# Antibody mutations against a bacterial YcfA family protein

The target is a bacterial YcfA family protein: MNWPSVKARQVLAALFRLGWVEIRQCGSHKTLARTGWPNYIWAFSDGDELGRKMLSRIAKHTGLTPEDL

The starting antibody Fv (chains numbered sequentially; H: marks heavy-chain residues, L: light-chain residues, and no prefix the target's): VH: QVQLVQSGAEVKKPGASVKVSCKASGYSFTLDYIHWVRQAPGQGLEWMGRINAKPGYTKYAPRLQDRVTMTRDTSTSTVYMELSSLRSEDTAVYYCARELFSDYGSSWYWGQGTTVTVSS VL: DVVMTQSPLSLPVTLGQPASISCKSSQSLQNGHGTNALNWFQQRPGQSPRRLIYEASNRDSGVPDRFSGSGSGTDFTLKISRVEAEDVGVYYCMQSYQSSYTFGQGTRLEIK

Modelled complex:
């Protein structure tokens, strides 16, 4: 558990480098897709500060690790 | 329909570089990954890497990352794969593959392959 | 890096009979939701590959229901319930759990 506090836009950029792509945006929500993974709904604004609990939850759904940030 | 058209066959000498193009037609480039996969004669598939169309992030297979570069030109919907310092073991058919994502998984569309022969 | 090991490497089958192909990964492909980042591809003679299965068990659109995938963690299986002549080719598993993907060695299916 070595999560920094980071802006949502930085996390989203890390997800894109990890292999996620945005396939749709509806209002403030983005649908992300990755080869062989279920789609994931991204509902954060770029400026949102994401802490340890939220990053841990995102990691479960996306494969993100602290090293990807 | 969705088509991927690859550049033609290449014959190269050891130590040279090759750049293979893959042009997508009939669809927007912005929702895709383009993968490169090669296959030596009589051998299996080897994933070389991928590039997304926007914003152009790449990931390369660790075994090739020192020699492979993937780029894209969004204005022409074309992706390029360049492999440098060629060796005879790089003789293969090189495929580009478009992975188009949707709510129900993804669709894969493959180019016809480009034969690259490395010989002295 | 994740090593994908297929068996058998050569699989002669009688037309109309079932076929089964094993794929083992050197580490778990299962995520925190219990789904598995395991894909199956088919390459018919002289053709580009085609994906058959994603998430270990979901058939791609247009793939006949005689193809099925199963397994979890490190052990996966592709089954063909009744082999048809058009099924001749080489079958590959591929993991997409890591950001760098790897294929198995392939299993050549032939009609005997």

All structures and outcomes here are computed predictions, and binding has not been measured.

## 1. H:D32S and H:P55Y

What happens with serine in CDR-H1 and tyrosine in CDR-H2?

Predicted affinity is higher, and this mutant becomes the running best. Neither original residue has a steady target contact. H:S32 only grazes V21, while H:Y55 packs against F16 and E22 and hydrogen-bonds to E22. The tyrosine looks like the main contributor, though the mutations are not tested separately.

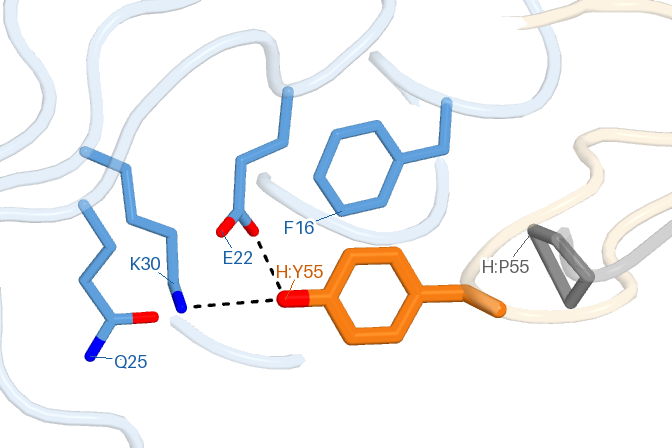
H:P55Y near F16, E22, Q25 and K30, with the old side chain gray, the new one orange and target residues blue. Only one of the repeated predictions is pictured each time, with dashes for its possible hydrogen bonds; the text counts only contacts that most of the models share.

## 2. L:G32E and L:T35D

How do two acidic side chains fare in CDR-L1?

They come out behind in the prediction. L:E32 trades a faint contact with W37 for one with K60, without forming a salt bridge. L:T35 packs against G36 and hydrogen-bonds to its backbone, whereas aspartate hardly reaches it, which may explain the decline.

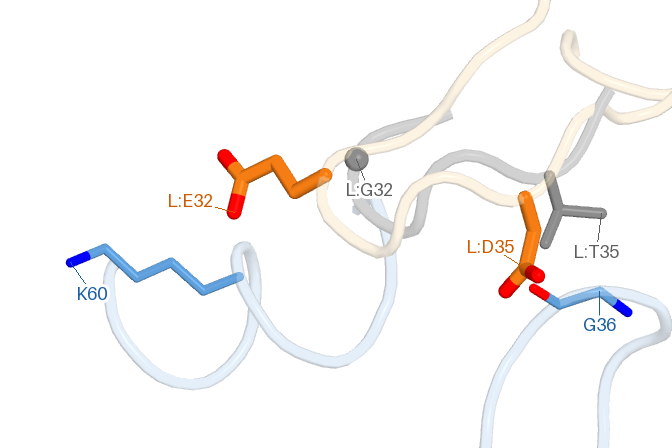
L:T35D and L:G32E with G36 and K60.

## 3. H:Y55K

What if lysine replaces the new tyrosine?

Predicted affinity is lower. The antibody adopts a different pose, with H:K55 forming a salt bridge to D68. That charge pair apparently cannot replace the tyrosine's fit against F16 and E22.

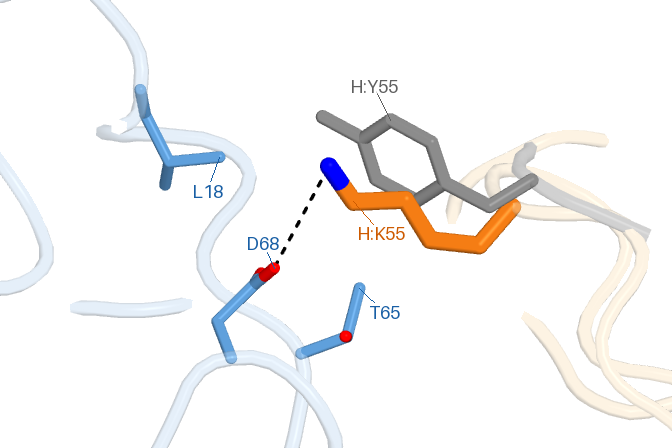
H:Y55K near L18, T65 and D68, with the old binder laid onto the new pose.

## 4. H:R50L and H:D103Y

What follows from removing a charge in both CDR-H2 and CDR-H3?

The mutant comes out far behind in the prediction, with no reliable pose. In the running best, H:R50 hydrogen-bonds to the backbone of R17 and L18, while H:D103 makes a salt bridge with R24 and a hydrogen bond to N39. Leucine's side chain cannot hydrogen-bond and tyrosine lacks the negative charge, so either mutation could be responsible.

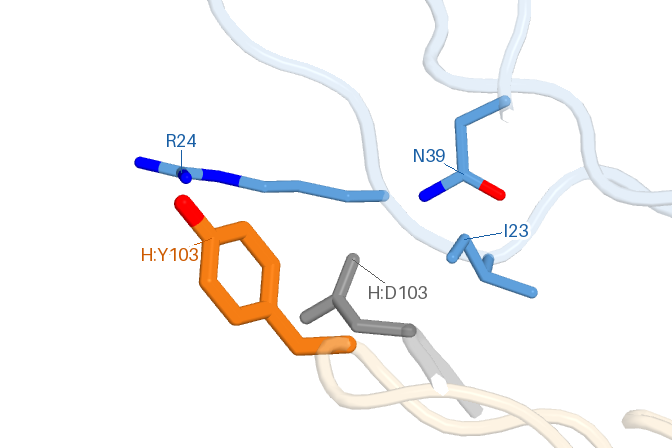
H:D103Y with I23, R24 and N39.

## 5. H:Y55L

How does leucine compare with tyrosine in CDR-H2?

It gives lower predicted affinity. H:L55 still rests on F16 but neither touches nor hydrogen-bonds to E22, and neighboring H:K54 loses its salt bridge to E22. Hydrophobic contact alone seems insufficient at this partly polar patch.

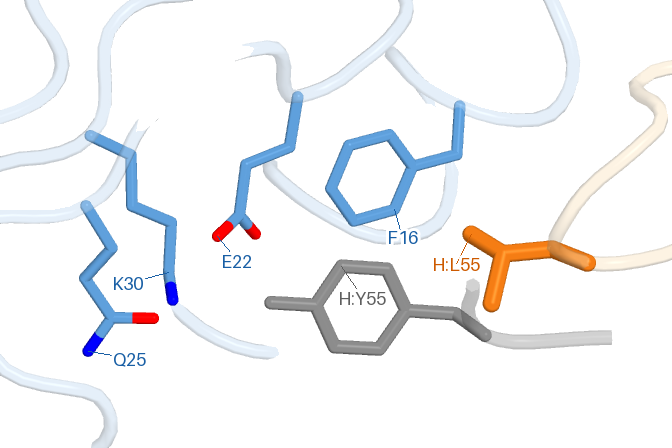
H:Y55L with F16, E22, Q25 and K30.

## 6. H:L31V and H:S106H

What do valine in CDR-H1 and histidine in CDR-H3 do together?

The pair falls behind in the prediction. H:V31 keeps leucine's contact with I23. H:H106 lies against T35 without serine's hydrogen bond, and L:T35 loses its bond to the G36 backbone. Those polar losses are a plausible cause, though valine may share the cost.

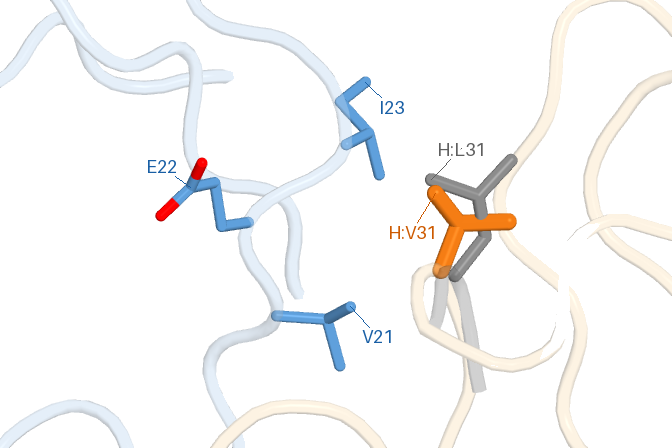
H:L31V with V21, E22 and I23.

## 7. L:H33M and L:S99A

What is the effect of making CDR-L1 and CDR-L3 less polar?

This mutant comes out ahead in the prediction, and both mutations are carried forward. L:M33 keeps histidine's contacts with W37 and P38 and also reaches H61, while L:A99 loses serine's contact with L18. Flexible, nonpolar methionine may suit the tryptophan and proline rings, but its contribution is not isolated.

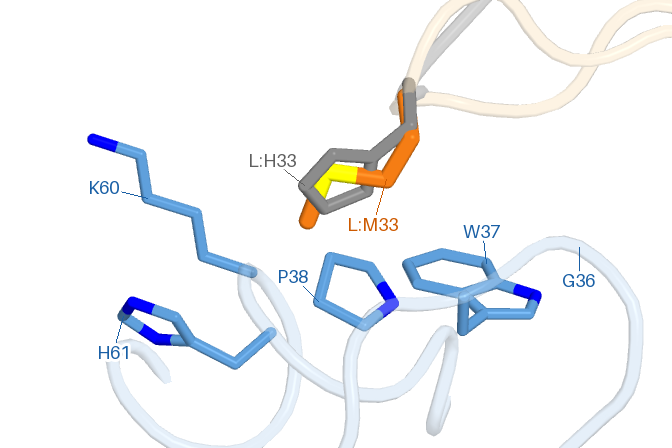
L:H33M with G36, W37, P38, K60 and H61.

## 8. H:L31F and H:F101W

How do larger, aromatic side chains fare in CDR-H1 and CDR-H3?

Predicted affinity is far lower, and no dependable pose emerges. In the running best, H:L31 touches I23 and H:F101 sits against V21, A33 and R34. Extra bulk may crowd this surface, although no contacts are available to confirm it.

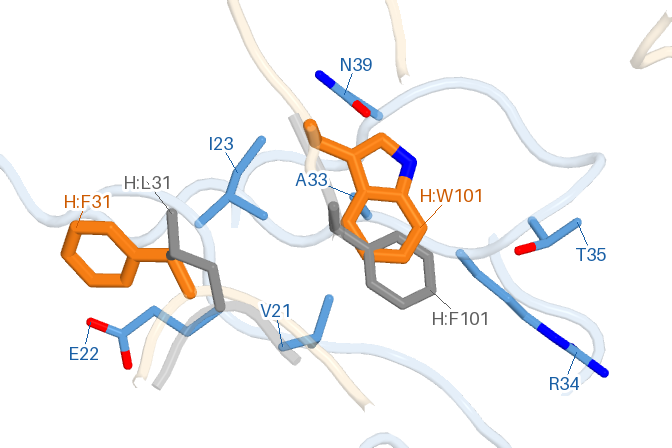
H:F101W and H:L31F near V21, I23, A33 and R34.

## 9. H:F101V

What if that CDR-H3 phenylalanine shrinks to valine?

The mutant lands far behind in the prediction. Valine retains A33 but loses V21 and R34. This lone mutation suggests that being hydrophobic is not enough here, and that the ring is needed to span all three residues.

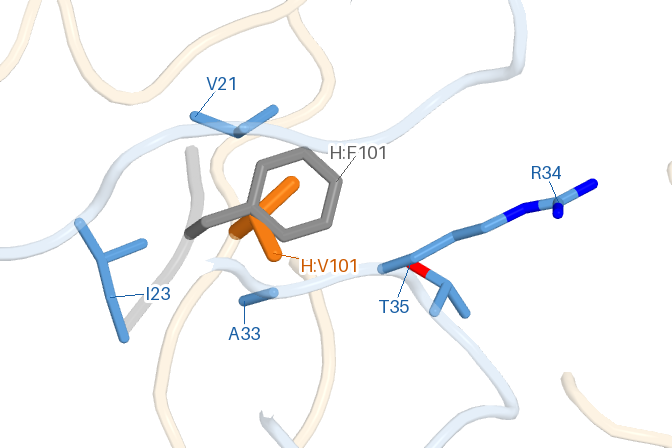
H:F101V with V21, I23, A33, R34 and T35.

## 10. H:L31F and H:Y57Q

What comes of adding a ring to CDR-H1 and removing one from CDR-H2?

The result is much lower predicted affinity. H:F31 still touches I23, and H:Q57 keeps F16 and R17 but loses A13. Hydrogen bonds from H:R50 to the L18 backbone and H:N52 to the W20 backbone also disappear. Glutamine may cover the target helix less well than tyrosine, though H:L31F could contribute too.

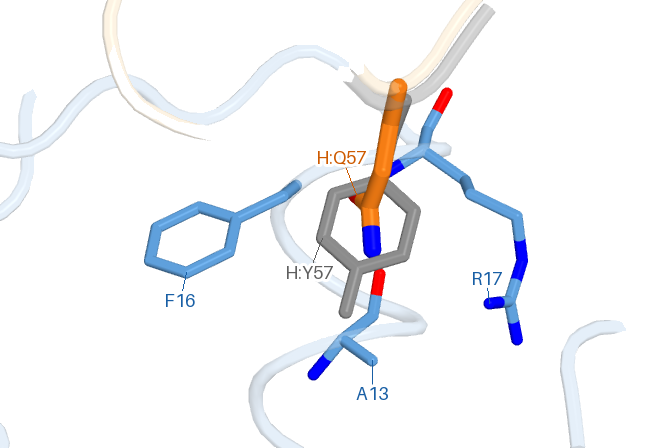
H:Y57Q with A13, F16 and R17.

## 11. H:F101Y and H:S106P

How does CDR-H3 respond to tyrosine and proline?

This pair comes out far behind in the prediction and cannot be placed confidently on the target. Tyrosine adds a hydroxyl to the ring that meets V21, A33 and R34. Proline removes the hydroxyl that bonds to T35 and restricts the loop backbone. Either could disrupt the fit.

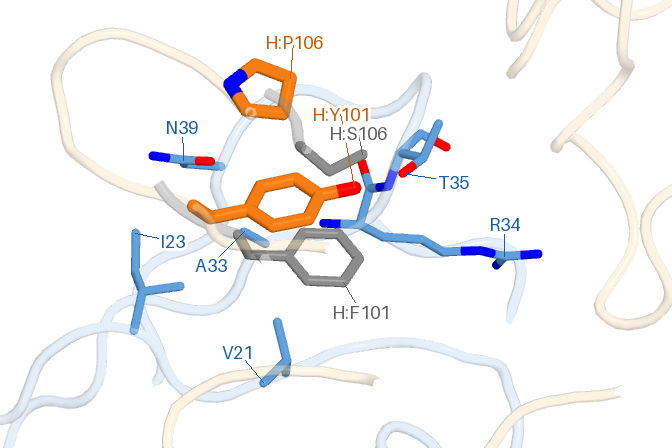
H:F101Y and H:S106P near V21, A33, R34 and T35.

## 12. H:Y33N

What happens when a CDR-H1 tyrosine becomes asparagine?

Predicted affinity is far higher, making this the running best. Tyrosine lies against G19 and V21 and hydrogen-bonds to the F16 backbone, whereas asparagine bonds to the G19 backbone. H:R50 now touches G19, L:A99 meets L18, and the L:Y97 backbone bonds to R34, although H:D103 loses N39 and L:M33 loses H61. A short polar side chain may let the antibody settle more closely around the G19 loop.

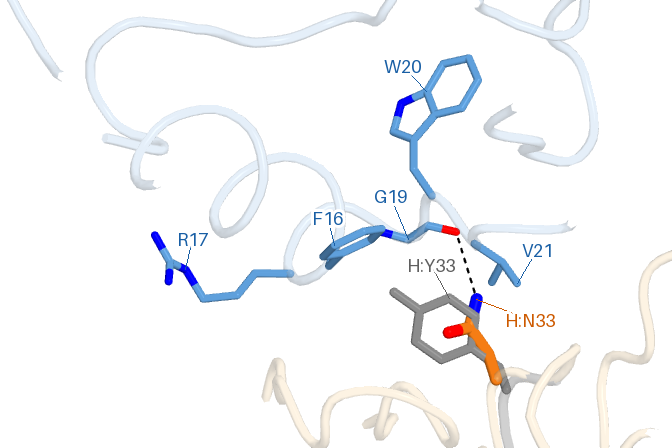
H:Y33N with F16, R17, G19, W20 and V21.

## 13. H:L31V and H:Y55F

What results from shortening H:L31 and removing the hydroxyl of H:Y55?

The mutant falls far behind in the prediction. H:V31 only brushes V21, E22 and I23. H:F55 keeps F16 but cannot make tyrosine's hydrogen bonds to E22 and K30, and the H:K54 salt bridge to E22 goes too. This points to a role for the hydroxyl, with valine's share unresolved.

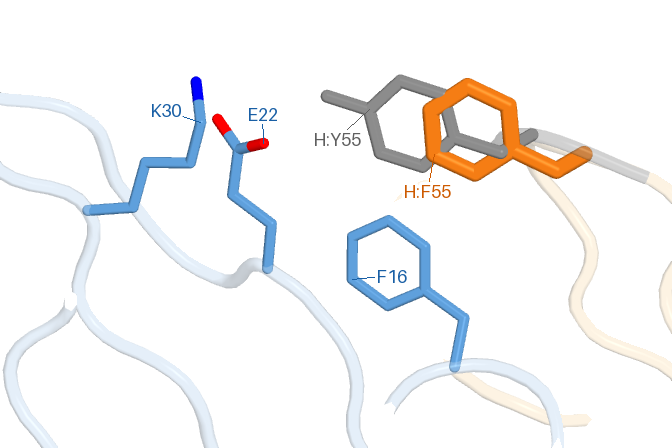
H:Y55F with F16, E22 and K30.

## 14. H:N33Q and L:N31Y

What if an asparagine in each CDR1 gives way to a larger residue?

Predicted affinity is lower. H:Q33 keeps the G19 backbone bond and adds packing against G19 and V21. L:Y31 retains the G36 and W37 contacts and adds a bond to the W37 backbone, but L:M33 loses W37 and P38. Tyrosine may displace the methionine, or glutamine may be too long for a close fit.

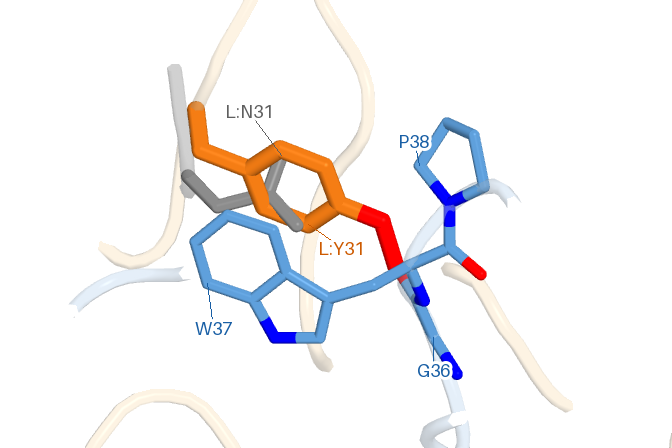
L:N31Y with G36, W37 and P38.

## 15. H:Y55I and L:T35K

Where do isoleucine in CDR-H2 and lysine in CDR-L1 leave the design?

They put it behind the running best in the prediction. H:I55 touches F16 but loses E22 and K30, while L:K35 rests on G36 without threonine's bond to that backbone. Both sites give up hydrogen bonds, a likely source of the decline.

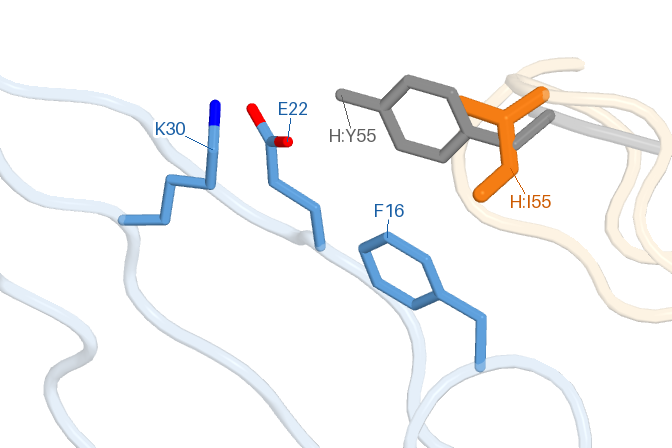
H:Y55I with F16, E22 and K30.

## 16. H:Y57W

How does tryptophan compare with tyrosine against the target helix?

Its predicted affinity is far lower. Both rings contact A13, F16 and R17, but H:N52 loses its bond to the W20 backbone, and E22 loses packing from H:K54 and a hydrogen bond from H:Y55. The larger ring may shift CDR-H2, at a cost that new contacts with I23, T35 and H61 do not offset.

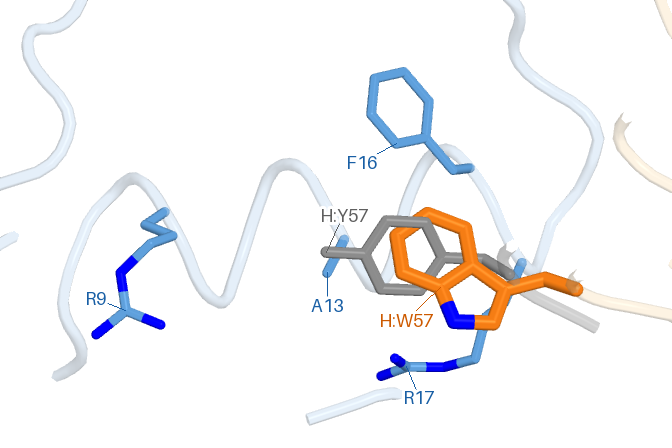
H:Y57W with R9, A13, F16 and R17.

## 17. H:K54R

What does exchanging one positive residue for another do in CDR-H2?

The two come out about level in the prediction, so the running best keeps lysine. Both pack against E22, with arginine trading the salt bridge for a hydrogen bond to the E22 backbone. The exchange appears roughly even.

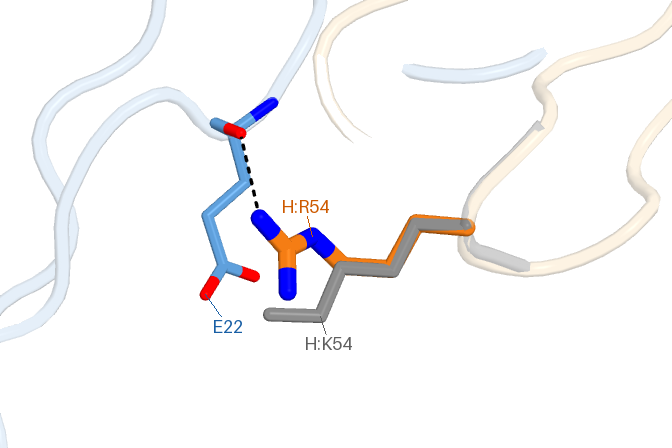
H:K54R with E22.

## What the predictions favor

The overall best is mutant 12, carrying H:D32S, H:Y33N, H:P55Y, L:H33M and L:S99A. Its predicted affinity is far higher than the starting design's, and its interface is modelled with confidence.

Its sequence is: VH: QVQLVQSGAEVKKPGASVKVSCKASGYSFTLSNIHWVRQAPGQGLEWMGRINAKYGYTKYAPRLQDRVTMTRDTSTSTVYMELSSLRSEDTAVYYCARELFSDYGSSWYWGQGTTVTVSS VL: DVVMTQSPLSLPVTLGQPASISCKSSQSLQNGMGTNALNWFQQRPGQSPRRLIYEASNRDSGVPDRFSGSGSGTDFTLKISRVEAEDVGVYYCMQSYQASYTFGQGTRLEIK

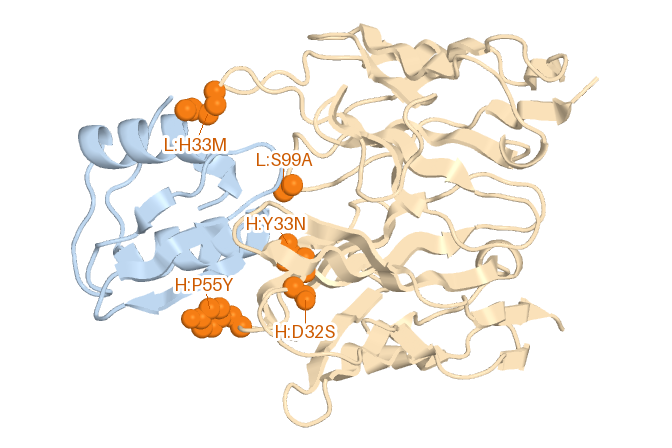
The final complex, with the target pale blue, the binder pale orange and side chains that differ from the start as orange spheres.

The predictions favor three aromatic residues of particular size and chemistry. H:F101 spans V21, A33 and R34, H:Y57 covers the helix at A13, F16 and R17, and H:Y55 combines packing against F16 with hydrogen bonds to E22 and K30. Beside E22, either H:K54 or H:R54 serves.

Around these rings, they favor polar groups that reach the target's backbone: above all the short H:N33 at G19, along with H:R50 at R17 and L18, H:N52 at W20, and L:N31 and L:T35 at G36. The best design also pairs H:D103 with R24, bonds H:E99 and H:S106 to T35, and sets nonpolar H:L31 on I23 and L:M33 on W37 and P38. Apart from H:N33, these rest on modelled contacts or paired mutations and are less certain.

The predictions disfavor shrinking H:F101, enlarging H:Y57, placing a bulky ring at H:N33, or replacing H:Y55 with lysine or a purely hydrophobic residue. Added contacts at one position appear to be worth little when they cost neighboring residues theirs.